Student: The target is the class F sortase of Cutibacterium acnes.

Target sequence: MPRSDDRVWVSVPAVGIDAPVTGTLHRSRGMWWPPSKSLGVSATGARLEATTGTTMLAGHVWEGTTAGVLYKLHDAQPGMAIGVTASHGTVSRFVVTDVRQVPSDRLPSWVWGAVSGPRCLVIVTCAGQPTDGAGPRHWSHNLIVTARQMH

Starting minibinder: MTRRERIRKLLKRISRLIKKKGKKAQEKAFELAMKAQFLIRQLRYSGKKFSPSTIKKMLKLMDKALKLIVKGKSSKDFAKAAKKIMKALD

Predicted structure:
């Protein structure tokens, strides 16, 4: 273990995102809480190294006064490449297919992932305006980036 | 083969691929560049051969190289970035 970094890394090079996945998202009442300074993965969809299905990832846009790992996700556009590098160096390539914002209290159920179907990623962070809410509802919207694995 | 040697080999392969142009060459170059980035991160586990600042410099150069690959930019600019990474590996 001390001889290597065994974390999965997710990169969106065109916008400068490069972050490790360090844990599972906490989930309550349709909301999500990611780990600090890294990405979390949803427990209900496909695993990161799966060959089918959809994996949901999430991370902070801000952490206090510092930029979160997904601060630049708002610059993502359809056609941009995403790389997922497994702990052994195997790379899976995805291409962004959709970028949208939804109100933070209207996160669609498909965002949480699926264990079957085409291999996709969903990457979520907070967006829009700060609110009086606490936790994940501190922001008015969620930014959702969807990507499909390239064959 | 050492991580240094693997990184050098990958960078040379990427250089050849981006000269070919074309979608499949670009896709392979992206995959290999991500592998190179992974190996550069692993250099901190190669004892104390590389300072954190040297690794950070190489990662910045690799990020620039990845952006050039995904945008289909000149192989000349990639070669400049790759050469700087290879020099830092020495």
């Amino acid at each position: 273990m001390p001889r290597s970094d065994d974390r999965v890394w997710v990169s969106v090079p065109a916008v400068g995102i490069d972050a490790p996945v360090t844990g599972t998202l906490h989930r309550s009442r349709g909301m999500w809480w990611p780990p600090s300074k890294s990405l979390g993965v949803s427990a209900t969809g496909a695993r990161l190294e799966a060959t089918t299905g959809t994996t949901m990832l999430a991370g902070h846009v801000w952490e206090g006064t510092t930029a979160g790992v997904l601060y630049k996700l708002h610059d993502a556009q359809p056609g941009m490449a995403i790389g997922v590098t497994a702990s052994h160096g195997t790379v899976s390539r995805f291409v962004v297919t959709d970028v949208r914002q939804v109100p933070s209290d209207r996160l669609p159920s498909w965002v949480w992932g699926a264990v079957s179907g085409p291999r996709c990623l969903v990457i979520v962070t907070c967006a829009g305006q700060p609110t009086d809410g606490a936790g994940p509802r501190h922001w008015s919207h969620n930014l959702i980036v969807t990507a499909r694995q390239m064959h | 083969m050492t991580r240094r040697e693997r990184i050098r080999k990958l960078l040379k392969r990427i250089s050849r691929l981006i000269k070919k142009k074309g979608k499949k060459a670009q896709e392979k170059a992206f995959e290999l560049a991500m592998k190179a980035q992974f190996l550069i991160r692993q250099l901190r586990y190669s004892g104390k051969k590389f300072s954190p600042s040297t690794i950070k410099k190489m990662l910045k150069l690799m990020d620039k190289a990845l952006k050039l690959i995904v945008k289909g930019k000149s192989s000349k600019d990639f070669a400049k970035a790759a050469k700087k990474i290879m020099k830092a590996l020495d």

Tutor: The structures and effects we discuss are computed predictions, plausible but untested by experiment.

Student: What happens with valine in place of the binder's Met34, lysine in place of Gln37 and lysine in place of Gln42?

Tutor: The design ranks far worse, with no reliable binding pose. All three sit on helix 2. Originally, Met34 lies against the target's Ser11, Gly83 and Val91, Gln37 grazes Ser11 and Asp18, and Gln42 hydrogen-bonds to the backbone of Asp5. Valine may be too short to replace methionine, but the mutations' effects cannot be separated.

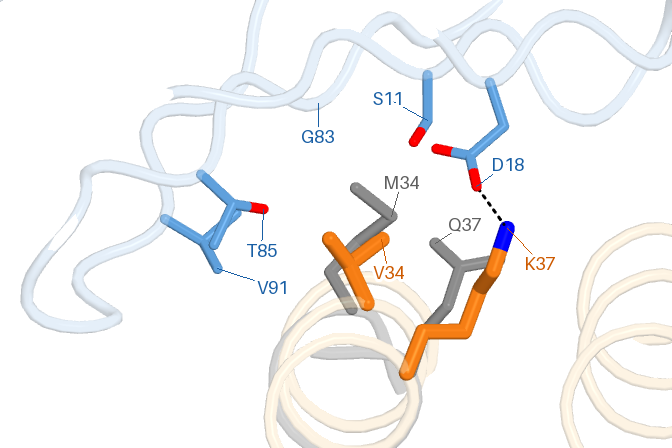
Valine in place of Met34 and lysine in place of Gln37 near target Ser11, Asp18, Gly83 and Val91, with old side chains gray, new ones orange and target residues blue. In every panel, a dashed line is a polar contact in that particular model; the text counts only contacts that most of the models share.

Student: What about glutamine in place of the binder's Arg3, glutamate in place of Lys35 and glutamate in place of Asp63?

Tutor: Predicted binding is much weaker, and the binder finds no convincing position. Arg3 on helix 1 and Lys35 on helix 2 only brush the target, and Asp63 on helix 3 makes no lasting contact. The loss of positive charge might matter, but the contacts offer little explanation.

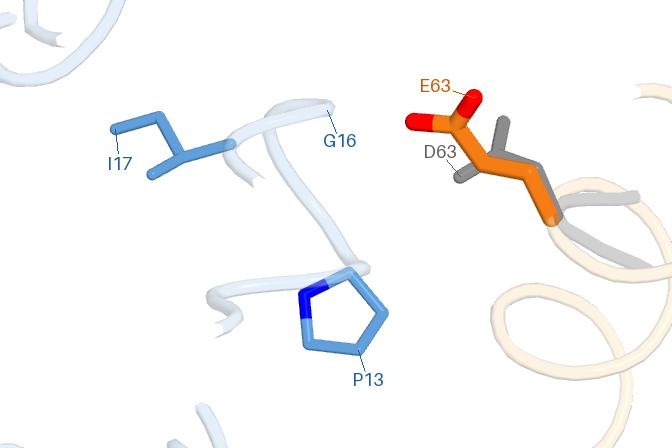
Glutamate in place of Asp63, overlaid on the earlier pose, with target Pro13, Gly16 and Ile17.

Student: And glutamate in place of Phe30, tyrosine in place of Arg41 and isoleucine in place of Leu66?

Tutor: Together they are predicted to be strongly deleterious, leaving the pose uncertain. In the starting binder, Phe30 on helix 2 covers the target's Pro13, Ala81, Ile82, Gly83 and Arg93. Arg41 rests on Trp9 and forms a salt bridge with Asp18, while Leu66 on helix 3 meets Pro13. Putting a charge on a largely nonpolar patch and removing a salt bridge could both be costly.

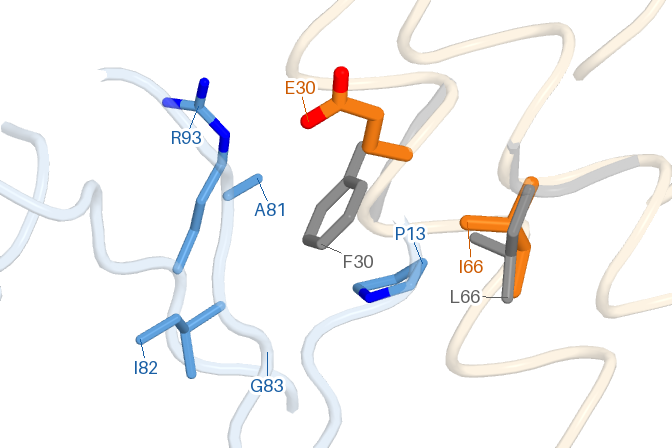
Glutamate in place of Phe30 and isoleucine in place of Leu66, overlaid on the earlier pose, with target Pro13, Ala81 and Arg93.

Student: How does valine in place of Glu31 fare alone?

Tutor: Predicted affinity is much lower, and no dependable pose emerges. Glu31, on helix 2, scarcely reaches the target's Val91, so contacts don't explain this. Valine branches close to the backbone and suits helices less well, which may contribute.

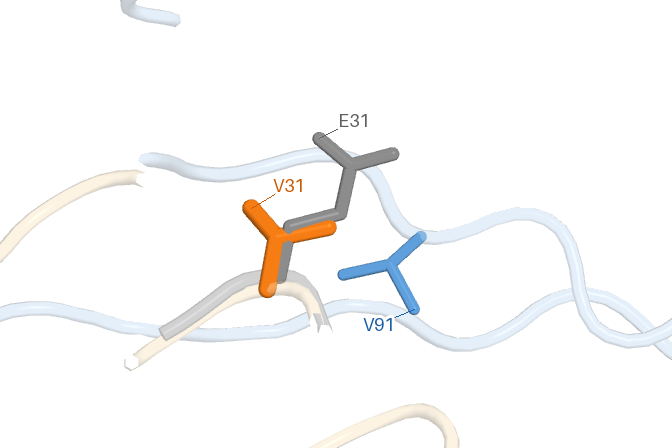
Valine in place of Glu31, with target Val91.

Student: Suppose the binder has histidine in place of Arg3, serine in place of Lys24 and tyrosine in place of Gln42?

Tutor: That design ranks far worse and cannot be placed with confidence. Arg3 is peripheral, and Lys24 on helix 2 has no steady partner. Gln42 contacts the target's Ser4 and Asp5, so a bulky ring might disrupt its backbone hydrogen bond, though that mutation isn't isolated.

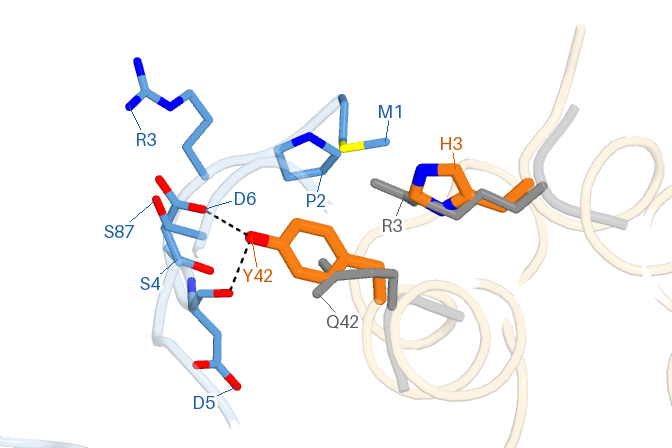
Tyrosine in place of Gln42 and histidine in place of binder Arg3, with target Met1 through Asp6 and Ser87.

Student: What does asparagine in place of Glu27 do?

Tutor: Predicted affinity is much higher, making this the best design so far, and Asn27 carries forward. Glu27, on helix 2, forms a salt bridge with the target's Arg93. Asparagine gives that up but still lies against the arginine, while the binder's Gln42 loses touch with Ser4. These contacts don't explain the gain. Perhaps a shorter, neutral side chain fits better, since exposed salt bridges often contribute little.

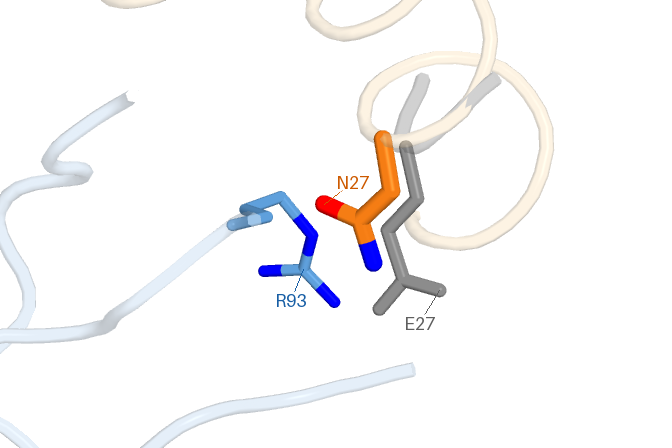
Asparagine in place of Glu27, with target Arg93.

Student: On that background, what about tyrosine in place of Phe30, glutamate in place of Arg41 and arginine in place of Leu66?

Tutor: This is expected to be a much weaker binder, with no trustworthy pose. Glutamate would face the target's Asp18 with a like charge, replacing a salt bridge with repulsion. The other mutations bring polar groups to the nonpolar contacts around Pro13. Any of them could be responsible.

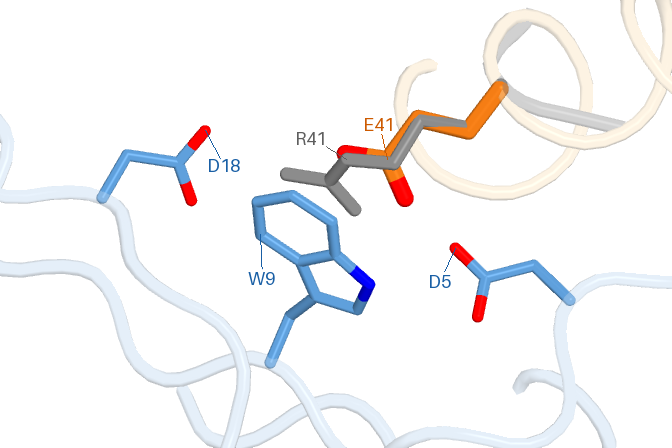
Glutamate in place of Arg41, overlaid on the earlier pose, with target Asp5, Trp9 and Asp18.

Student: And valine in place of Glu31, now that Asn27 is present?

Tutor: It ranks far worse than the best design so far. Here Glu31 sits against the target's Val91, and valine keeps that contact, while the binder's Tyr45 loses Pro2. That hardly explains so large a drop, but on both backgrounds a nonpolar neighbor is not enough to make valine favorable.

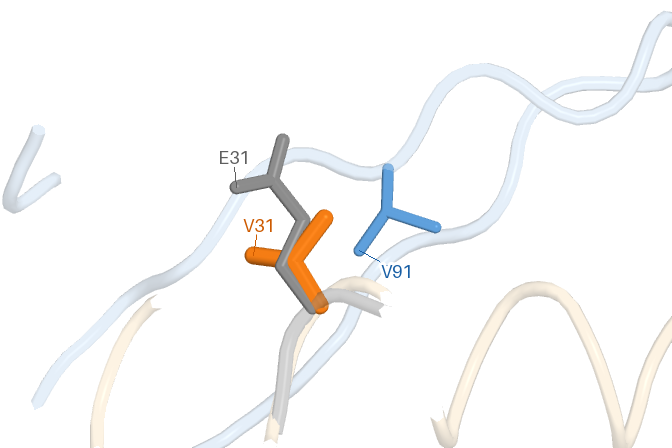
Valine in place of Glu31 in the Asn27 design, with target Val91.

Student: What follows from leucine in place of Glu31, leucine in place of Tyr45 and methionine in place of Lys71?

Tutor: Predicted binding is far weaker, and the pose is unresolved. Tyr45, in a binder loop, spreads across the target's Pro2, Arg3, Ser4 and Asp5, a stretch that leucine may cover poorly. Lys71 on helix 3 only skims Ala14. Losing Glu31 could also matter, as it does with valine.

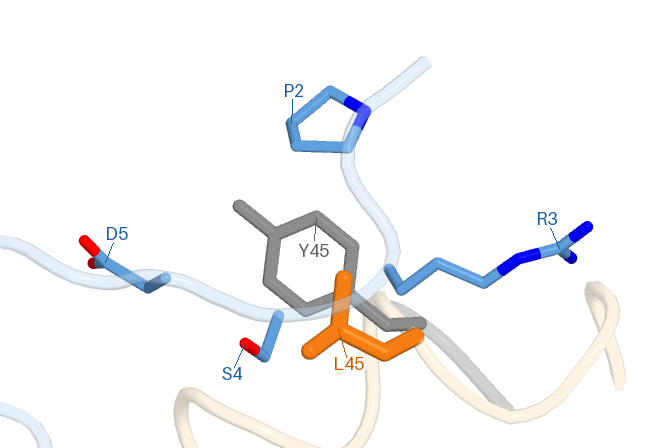
Leucine in place of Tyr45, overlaid on the earlier pose, with target Pro2 through Asp5.

Student: What about arginine in place of Leu66 by itself?

Tutor: It is predicted to be strongly deleterious, with no credible pose. Leucine offers a compact nonpolar surface to the ring of the target's Pro13, where a long, charged side chain probably fits badly. This mutation could account for the earlier drop with Tyr30 and Glu41, although it doesn't clear those two.

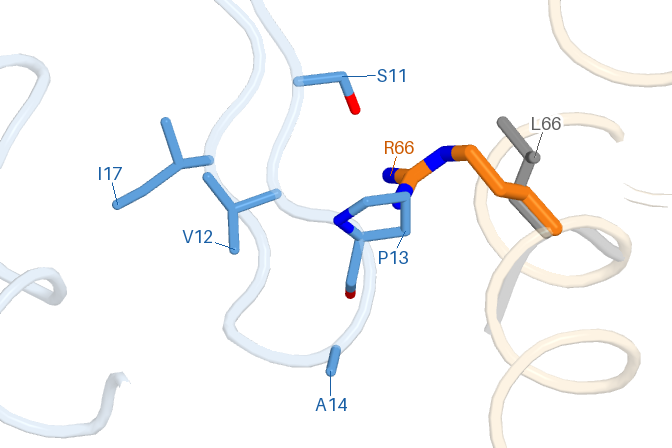
Arginine in place of Leu66, overlaid on the earlier pose, with target Ser11 through Ala14 and Ile17.

Student: How about lysine in place of Arg16, tryptophan in place of Phe30 and histidine in place of Phe38?

Tutor: The design ranks far worse, despite some new contacts. Position 16, on helix 1, has no steady contact either way. Trp30 keeps phenylalanine's partners and adds the target's Val91. Phe38, on helix 2, lies against Thr85, Ser87, His88 and Gly89; histidine loses His88 but hydrogen-bonds to the Ser87 backbone. Elsewhere, the binder's Arg3 bonds to the backbone of the target's Arg3, Gln42 regains Ser4, and Tyr45 loses Pro2. Tryptophan may crowd its site, or histidine may be too polar, but neither is isolated.

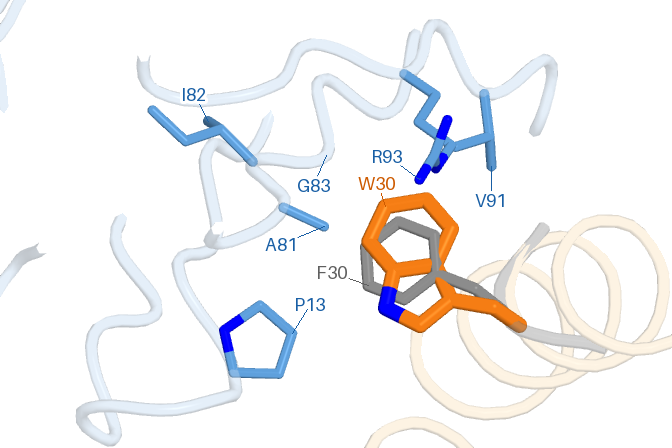
Tryptophan in place of Phe30, with target Pro13, Ala81, Ile82, Gly83, Val91 and Arg93.

Student: And glycine in place of Phe30?

Tutor: Predicted affinity falls sharply, and the binder has no settled pose. Glycine removes the ring spanning the target's Pro13, Ala81 through Gly83, and Arg93, and it may also loosen the helix. With the other substitutions here, this suggests that phenylalanine's size and nonpolar character suit the patch.

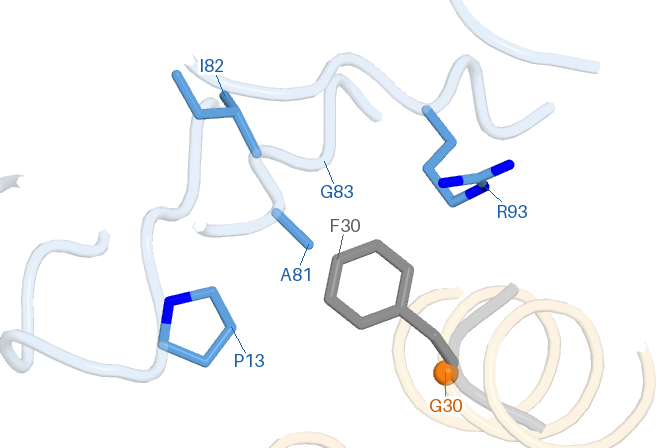
Glycine in place of Phe30, overlaid on the earlier pose, with target Pro13, Ala81, Ile82, Gly83 and Arg93.

Student: What does isoleucine in place of Met34 do?

Tutor: Predicted binding is much weaker, with no reliable placement. Methionine is slender and flexible, and reaches the target's Ser11, Val91 and Gly83, which has no side chain to meet it halfway. Isoleucine, like the earlier valine, is shorter and branched, so shape probably matters as well as hydrophobicity.

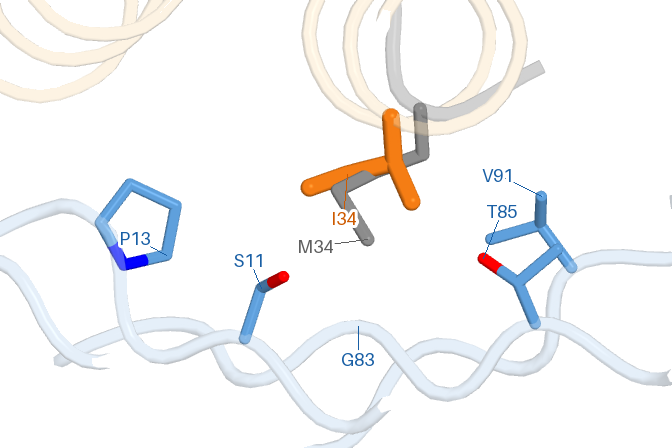
Isoleucine in place of Met34, with target Ser11, Pro13, Gly83, Thr85 and Val91.

Student: What about glycine in place of Lys21, asparagine in place of Gln37 and glutamate in place of Val70?

Tutor: The combination ranks far worse, and its pose is in doubt. Beforehand, Lys21 in a binder loop has no steady contact, Gln37 just reaches the target's Asp18, and Val70 on helix 3 rests on Pro13 and Ala14. A looser loop, a shorter amide or a new charge might each contribute.

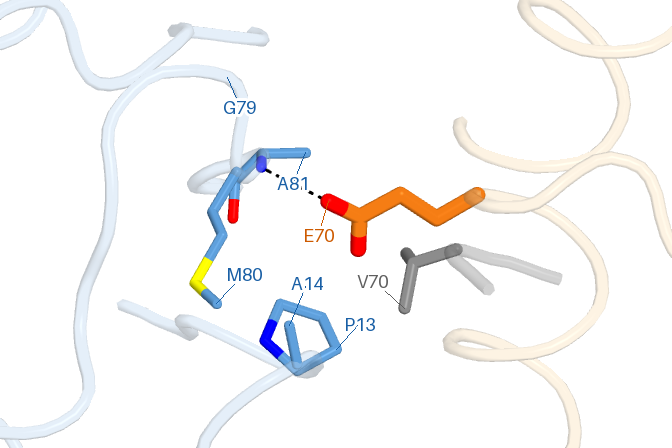
Glutamate in place of Val70, with target Pro13, Ala14, Gly79, Met80 and Ala81.

Student: And methionine in place of Asp63, arginine in place of Lys67 and glutamate in place of Val70?

Tutor: This is expected to be a stronger binder and becomes the best design so far, so all three helix 3 mutations carry forward. Where Asp63 has no lasting partner, methionine meets the target's Pro13, Gly16 and Asp18. Lys67 only grazes Pro13 and Gly16, whereas arginine settles against Pro13 and Ala14. Glu70 trades valine's contacts for Ala81, hydrogen-bonding to its backbone. The binder's Gln37 gains a hydrogen bond to Ser11, while Phe30 loses Ile82 and Gly83.

Broader coverage around Pro13 plausibly helps, but no mutation earns the credit alone. Glu70 also appears in the previous design, so its effect must be read together with its companions.

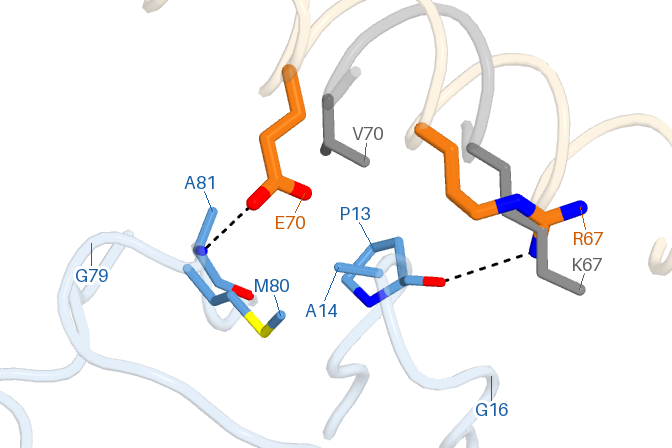
Glutamate in place of Val70 and arginine in place of Lys67, with target Pro13, Ala14, Gly16 and Ala81.

Student: What happens with lysine in place of Ser53?

Tutor: It is predicted to be about neutral and isn't kept. Neither side chain at this helix 3 position makes steady contact with the target, which fits the lack of change.

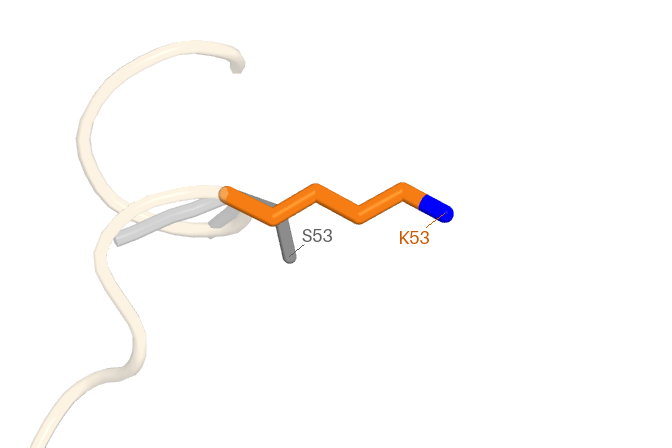
Lysine in place of Ser53, with no target residue close enough to draw.

Student: Which design is best overall?

Tutor: The one combining Asn27, Met63, Arg67 and Glu70. It ranks far better than the start, with a confidently predicted interface in which Asn27 also hydrogen-bonds to the target's Arg93.

Final sequence: MTRRERIRKLLKRISRLIKKKGKKAQNKAFELAMKAQFLIRQLRYSGKKFSPSTIKKMLKLMMKALRLIEKGKSSKDFAKAAKKIMKALD

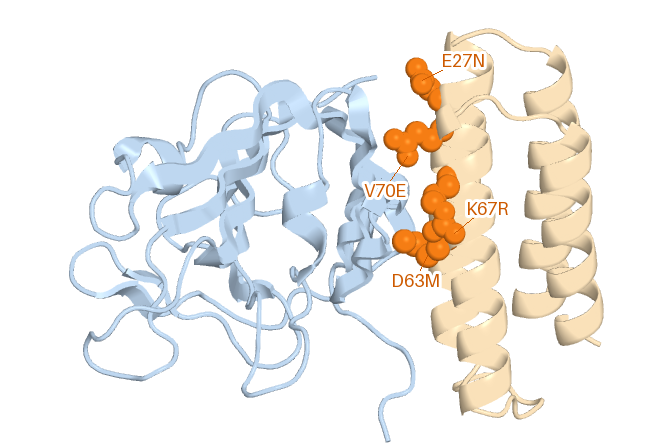
The final complex, with the target pale blue, the binder pale orange and side chains that differ from the start as orange spheres.

Student: So what does this target want from a binder?

Tutor: The predictions favor nonpolar side chains of particular shapes: Phe30 against the target's Pro13, Ala81 and Arg93, unbranched Met34 over Gly83, and Leu66 on Pro13. They prefer neutral Asn27 to glutamate beside Arg93, and Glu31 to valine beside Val91. Met63, Arg67 and Glu70 are favored as a set, extending helix 3's coverage around Pro13 and reaching the Ala81 backbone.

The modelled interface also uses Phe38 against the target's Ser87 loop, Arg41 at Trp9 and Asp18, Tyr45 along Pro2 through Asp5, and hydrogen bonds from Gln37 to Ser11 and Gln42 to Asp5. These are changed only in combinations, so their individual importance is less certain. The clearest things the predictions advise against are removing the ring at 30, placing valine at 31 or isoleucine at 34, and putting arginine at 66.